Q: The target is a STAS domain-containing protein from Mycobacteriaceae, and the binder is a minibinder of 67 residues.
Target sequence: MTSASAHQARRFAHRYGNPVTEYDGAELRVQCRQLATVVTISGRIDEKNIERVRQYAKRYVLAEKPFVLDLNEVTFFTSQGMSLLHCVDETCSTVGVEWCLIPSQSVRGMLRAFDGESAFPTADSTPDALNRFLETIHERRRLLPLLTKIA
Starting binder sequence: DPSEDVKEIEKYFDKALEKAMKSNNRSYLSQFFREFYFFKKEADKSGNPELRKIFDKIEEKVLKYFQ

Folding the sequences together gives this model.
């Protein structure tokens, strides 16, 4: 691949790919899937980047769409990072959408320190969270017609 | 069969509540609350007393869980 071809391929990927945003040791990306919006963060979440990380996640909580905050690749998570979890929880509650946290070991450690392991909705992986959202849709489709038929 | 449909709805929410309570995972509790109150609202709109009765009964269990 020539240098010019590599440059064109990079620009094409940027235009049509999932762009990565970096905030002082955190890499963030969003995937707007049919079933849910998935924000994935890797690296560090601490006092240096927490404000921007919060605003990024909040921006992608959308009406009528479940939200996944995937922190499985977060290797460093300070007490300041707890404000991200509260922010997402509050935003999802206000908007009226379900959400799920995918915690790394670092995130789990901070949750334990705050006695907050049950404070937020969690799953083991993004696929698990998406399967739970799908089950909800399937059960509504099965049960709602029964209720309206009775009425 | 309307009576079988009421039983199916009750069975589903009883099972869902039990699962949420045992999981010690807010994801299952949040899922239960959203679906339960969505369907309770629809049941209240229907005016059907048998539906109201099953949702009231399950809601009593919900309130007891948080006591």
Structures and outcomes alike are computed, not measured: each verdict on binding comes from how a structure prediction model rates the modelled interface. The first candidate carries F39->Y. In the starting design, binder F39 sits in helix 2 and packs against R140, L143 and L144 of the target. What does the mutation do?

A: Predicted affinity decreases by a large margin, so the starting design remains the running best. The model no longer settles on a placement it trusts, so Y39's own contacts can't be read. The likely reason is polarity: tyrosine is phenylalanine plus a hydroxyl, and that group may sit poorly beside two leucines.

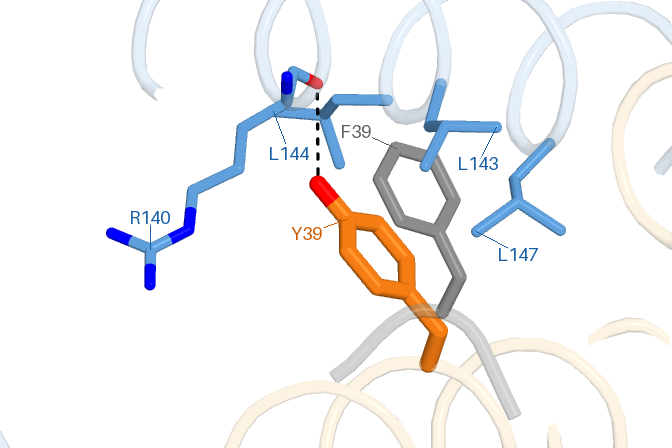
Close-up of F39->Y, with the old side chain in gray, the new one in orange and target residues R140, L143, L144 and L147 in blue. In every panel, a dashed line is a polar contact in that particular model; the description keeps to bonds found in a majority of the models.

Q: The next candidate is S27->V, at the start of helix 2. Binder S27 packs on the target's P121 and hydrogen-bonds to its R132. What happens with valine there?

A: The mutation is disfavored by the calculation, and the running best stays as it was. Again the model offers no placement firm enough to read contacts from. Valine can't form the side-chain hydrogen bond that serine can, and it is bulkier; either property could be the problem.

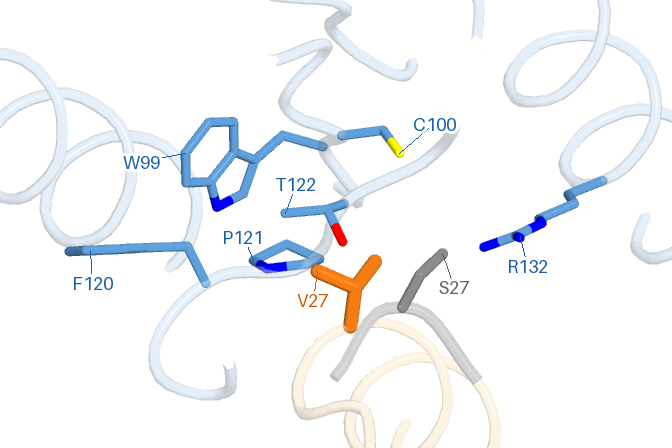
Close-up of S27->V, the variant laid onto the earlier design's pose, with target residues W99, C100, F120, P121, T122 and R132.

Q: Now Y37->N, also in helix 2. Binder Y37 has no steady contact with the target. Does changing it matter?

A: It does: this candidate scores above the running best and replaces it, so N37 is carried forward. N37 doesn't touch the target either. Elsewhere, binder N25 gains a hydrogen bond to target T122 and N48 gains one to the backbone of I150, while E42 loses its packing on L147. How a residue that makes no contact brings this about isn't clear from the model.

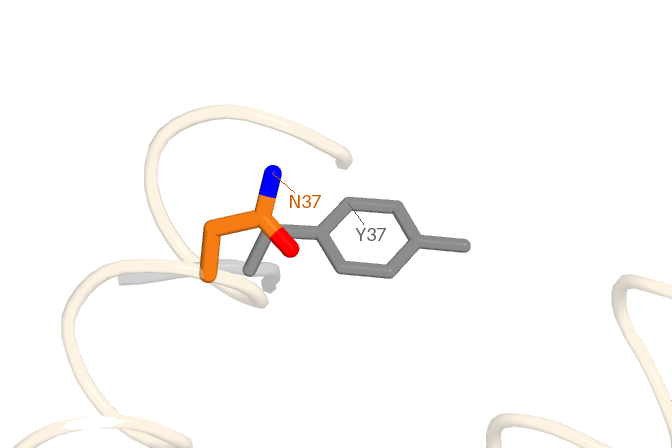
Close-up of Y37->N, where no target residue is close enough to be drawn.

Q: With N37 in place, the next candidate combines two mutations, S27->A and F39->L. S27 still packs on P121 and bonds to R132, and F39 still packs on R140, L143 and L144. How does the pair fare?

A: There is a predicted loss, and neither mutation is kept. The interface isn't modelled confidently, so the new contacts are unknown. Leucine is greasy but lacks phenylalanine's ring, while alanine gives up serine's hydrogen bond. The pair alone can't say which change is to blame.

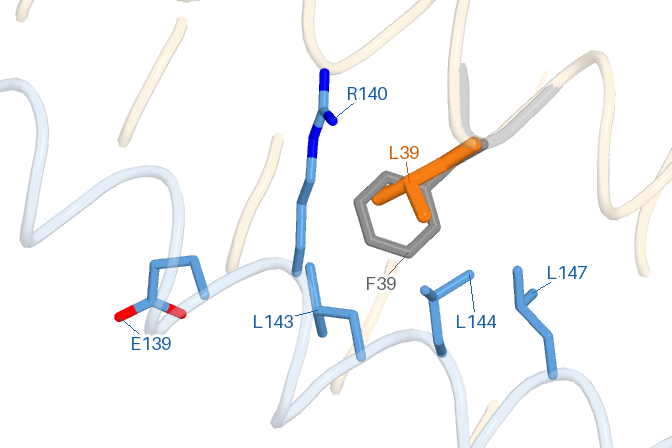
Close-up of F39->L, with target residues E139, R140, L143, L144 and L147.

Q: S27->A returns in the next candidate, this time with S46->V. Binder S46, near the end of helix 2, packs on the target's A151. What does this pair do?

A: The calculation favors it, and both mutations join the running best. A27 keeps the packing on P121 but loses the hydrogen bond to R132, and V46 still packs on A151. N48 now also packs on I150, while F55 lets go of L147. A larger hydrophobic side chain beside A151 is a plausible source of the gain, but the two changes aren't separated. The result does show that A27 is tolerated in this pairing, which casts some suspicion on F39->L in the previous candidate.

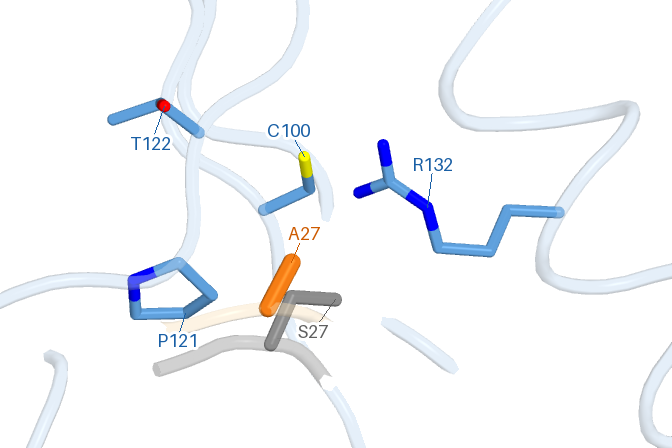
Close-up of S27->A, with target residues C100, P121, T122 and R132.

Q: Next is S23->T, at the end of helix 1. Binder S23 makes no steady contact with the target. What is the outcome?

A: Predicted affinity increases, and T23 is carried forward. T23 doesn't reach the target either, and no other contact changes, so the interface offers no explanation. The effect may lie within the binder itself, but the model's contacts can't confirm that.

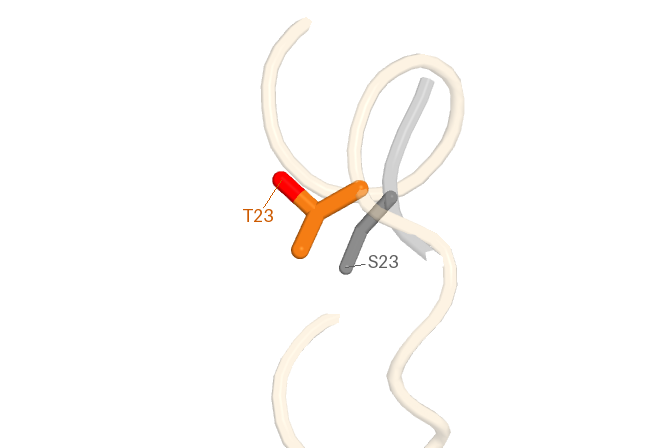
Close-up of S23->T, where no target residue is close enough to be drawn.

Q: The next candidate has two mutations, N24->Y and A27->I. Binder N24, in the loop between helices 1 and 2, only grazes the target's S118, and A27 packs on P121. What do the larger side chains do?

A: The candidate falls far below the running best, which keeps N24 and A27. Y24 still only grazes S118. I27 reaches more of the target, touching C100, P121 and R132, yet N25 loses its hydrogen bond to T122. One reading is that isoleucine is too bulky for this spot, in line with the earlier result for valine, though Y24 could share the blame.

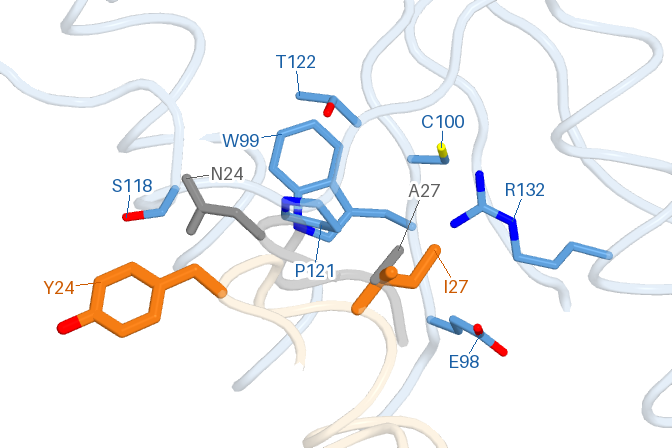
Close-up of N24->Y and A27->I, with target residues E98, W99, C100, S118, P121, T122 and R132.

Q: Then F38->I in helix 2. Binder F38 packs on R140 and L144 of the target. Can an aliphatic side chain take over?

A: Yes, with a predicted gain, and I38 enters the running best. It packs on the same two residues, R140 and L144, while E8 in helix 1 shifts its packing from L146 to L143. A smaller, purely aliphatic side chain may simply fit better here than an aromatic ring.

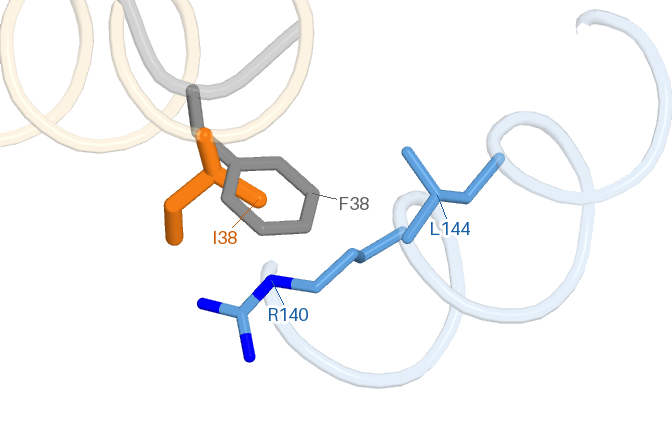
Close-up of F38->I, with target residues R140 and L144.

Q: Now Y28->I, near the start of helix 2. Binder Y28 packs on the target's R132. Does isoleucine suit this position too?

A: No, the calculation disfavors it strongly, and Y28 stays. I28 makes only marginal contact with R132. Nearby, N25 loses its hydrogen bonds to T122, both to the side chain and to the backbone, and R26 loses its packing on P121. An aromatic ring can stack favorably on a positively charged arginine; isoleucine can't offer that.

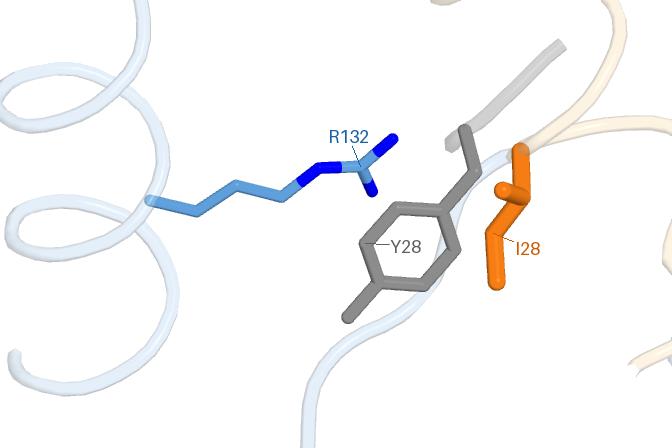
Close-up of Y28->I, with target residue R132.

Q: The next candidate is N24->G, back in the loop where the binder's N24 only grazes S118. Does removing the side chain cost anything?

A: Hardly: the candidate scores level with the running best, which is left unchanged. G24 grazes S118 just as N24 did, and Q31 picks up some packing on R132. With so little contact to begin with, a neutral result is unsurprising.

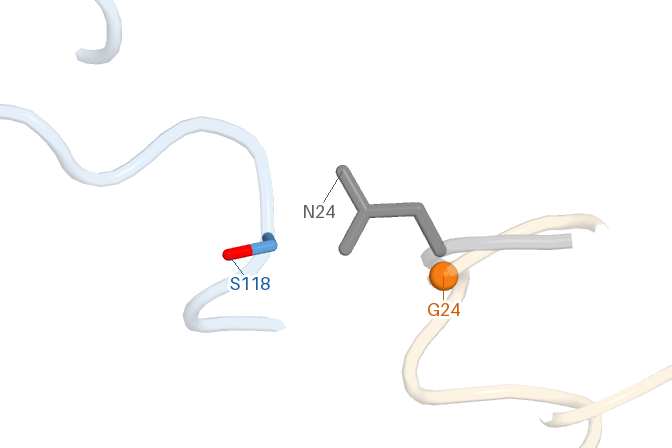
Close-up of N24->G, with target residue S118.

Q: Position 28 comes up again with Y28->E. Y28 packs on R132, and glutamate carries a charge opposite to arginine's. Is that enough?

A: Not according to the model, which places this candidate below the running best, so Y28 remains. E28 only skims R132, with no salt bridge, and N25 again loses both hydrogen bonds to T122. Opposite charge alone doesn't seem to replace the broad contact of an aromatic ring.

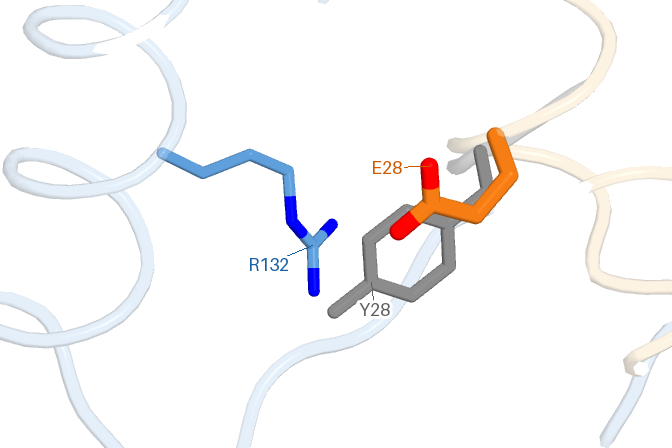
Close-up of Y28->E, with target residue R132.

Q: In helix 3, the next mutation is K57->E. Binder K57 has no steady contact with the target. Does reversing its charge change anything?

A: Predicted affinity is about the same, and K57 is retained. E57 makes no steady contact either; the one difference is that E8 now also packs on R142. The charge at this position probably lies too far from the target to matter much.

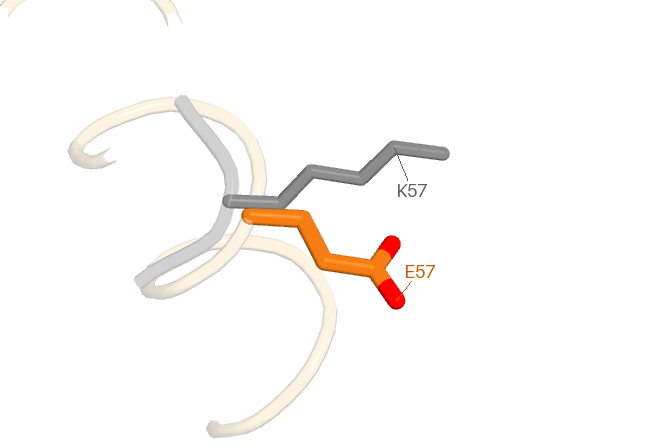
Close-up of K57->E, where no target residue is close enough to be drawn.

Q: Next is Q31->F in helix 2. Binder Q31 hydrogen-bonds to the target's T136 and packs on it. What does a large aromatic do instead?

A: It brings a predicted loss, so Q31 stays. The whole pose shifts: F31 packs on V97 and E98 rather than T136. N25 trades its bonds to T122 for new ones to D89 and the backbone of A119, A27 packs on C92, and E8 loses L143. Phenylalanine can't make glutamine's side-chain hydrogen bond, and its bulk may be what displaces the binder.

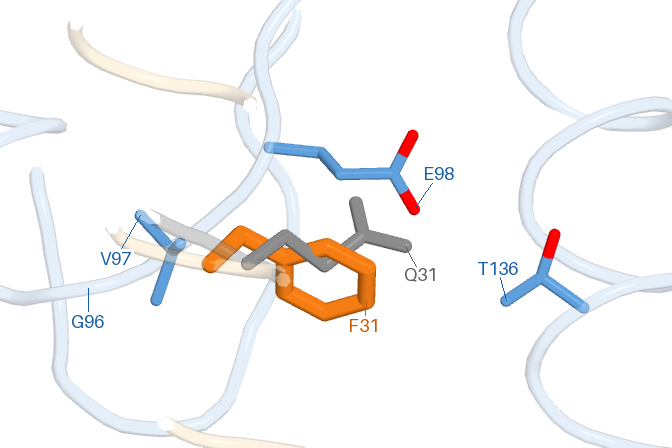
Close-up of Q31->F, the old binder laid onto the new pose, with target residues G96, V97, E98 and T136.

Q: Then E35->L, also in helix 2. Binder E35 forms a salt bridge with the target's R140 and packs on T136, but it also lies near E98, which has the same charge. Which matters more?

A: The salt bridge, it appears, since the candidate is disfavored and E35 is kept. L35 packs on T136 and R140 and no longer faces E98 with a like charge, but it can't pair with R140's positive charge. Around it, A27 and Q31 gain packing on R132, E8 moves from L143 to L146, and L51 loses L147. The added greasy contact doesn't make up for the lost charge pairing.

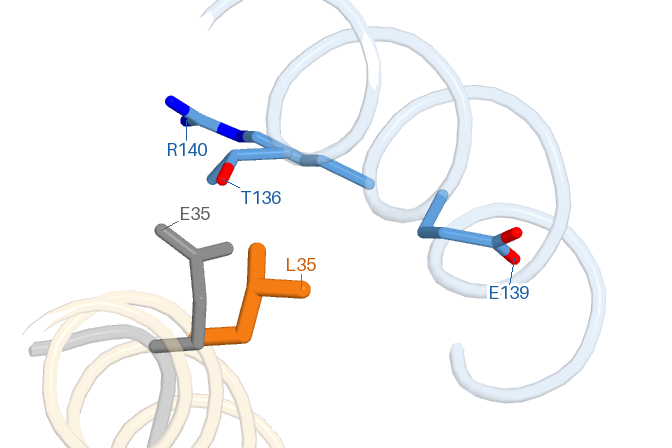
Close-up of E35->L, with target residues T136, E139 and R140.

Q: The next candidate is I38->Y. I38 packs on R140 and L144. Would an aromatic ring with a hydroxyl do as well?

A: Predicted affinity decreases, and I38 holds its place. Y38 touches the same two residues, and E8 moves its packing from L143 back to L146. Those contacts alone don't account for the loss, but as with the original phenylalanine, a ring here rates below isoleucine.

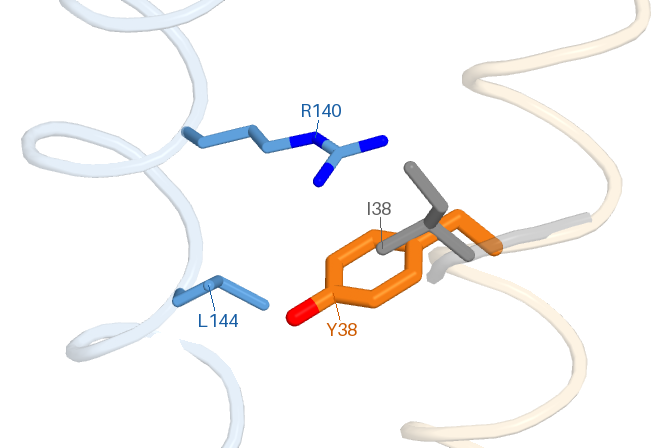
Close-up of I38->Y, with target residues R140 and L144.

Q: F39->Y now returns, in a binder that already carries N37, A27, V46, T23 and I38. F39 still packs on R140, L143 and L144. Does the new background rescue it?

A: It doesn't. The candidate scores far below the running best, as it did in the starting design, and F39 stays. Once more the model gives no dependable view of Y39's contacts. The repeat strengthens the inference that a hydroxyl is unwelcome next to these leucines.

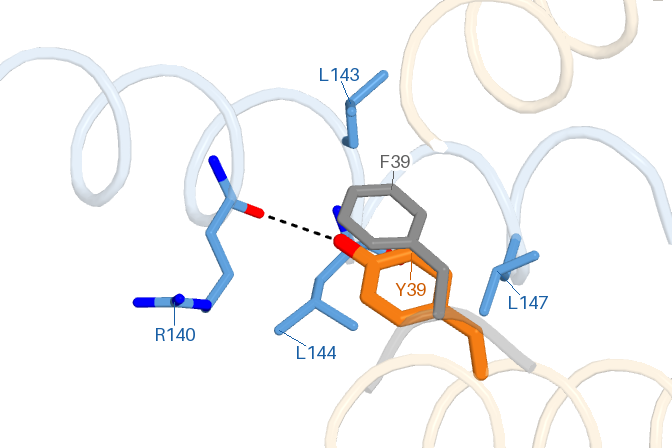
Close-up of F39->Y in the later background, with target residues R140, L143, L144 and L147.

Q: Which design comes out on top, then?

A: The one carrying S23->T, S27->A, Y37->N, F38->I and S46->V. It is predicted to bind far better than the starting design, and its interface is modelled with confidence.
Final binder sequence: DPSEDVKEIEKYFDKALEKAMKTNNRAYLSQFFREFNIFKKEADKVGNPELRKIFDKIEEKVLKYFQ

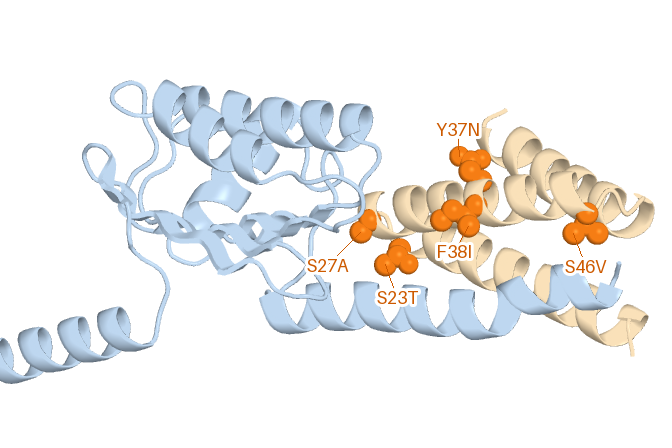
The whole final complex, with the target in pale blue, the binder in pale orange and the side chains that differ from the start as orange spheres.

Q: What does this target want from a binder?

A: The predictions favor a helix 2 whose side chains each match their neighbor on the target. Position 39 needs phenylalanine against L143 and L144: tyrosine fails badly twice, and leucine is doubtful, having been tried only alongside A27. Position 38 favors isoleucine over either aromatic. Position 28 needs an aromatic ring over R132, which neither an aliphatic nor an acidic side chain replaces. Position 31 does better with a polar side chain that can bond to T136, and position 35 with a negative charge facing R140.

At position 27, beside P121, small looks best: alanine is accepted, valine loses, and isoleucine loses in a pair. Valine at 46, against A151, comes with a gain, but only together with A27.

Other contacts were never varied, so their value is inferred from the model alone: D5 with K149, E8 with R142, R26 with D89, and I9 on L146 and L147. Positions 24 and 57 tolerate the single changes tried, while 23 and 37 show that a residue making no contact can still shift the prediction.

What to avoid, on this evidence, is a hydroxyl among the leucines, bulk beside P121, and giving up a charge pair or hydrogen bond for extra greasy surface.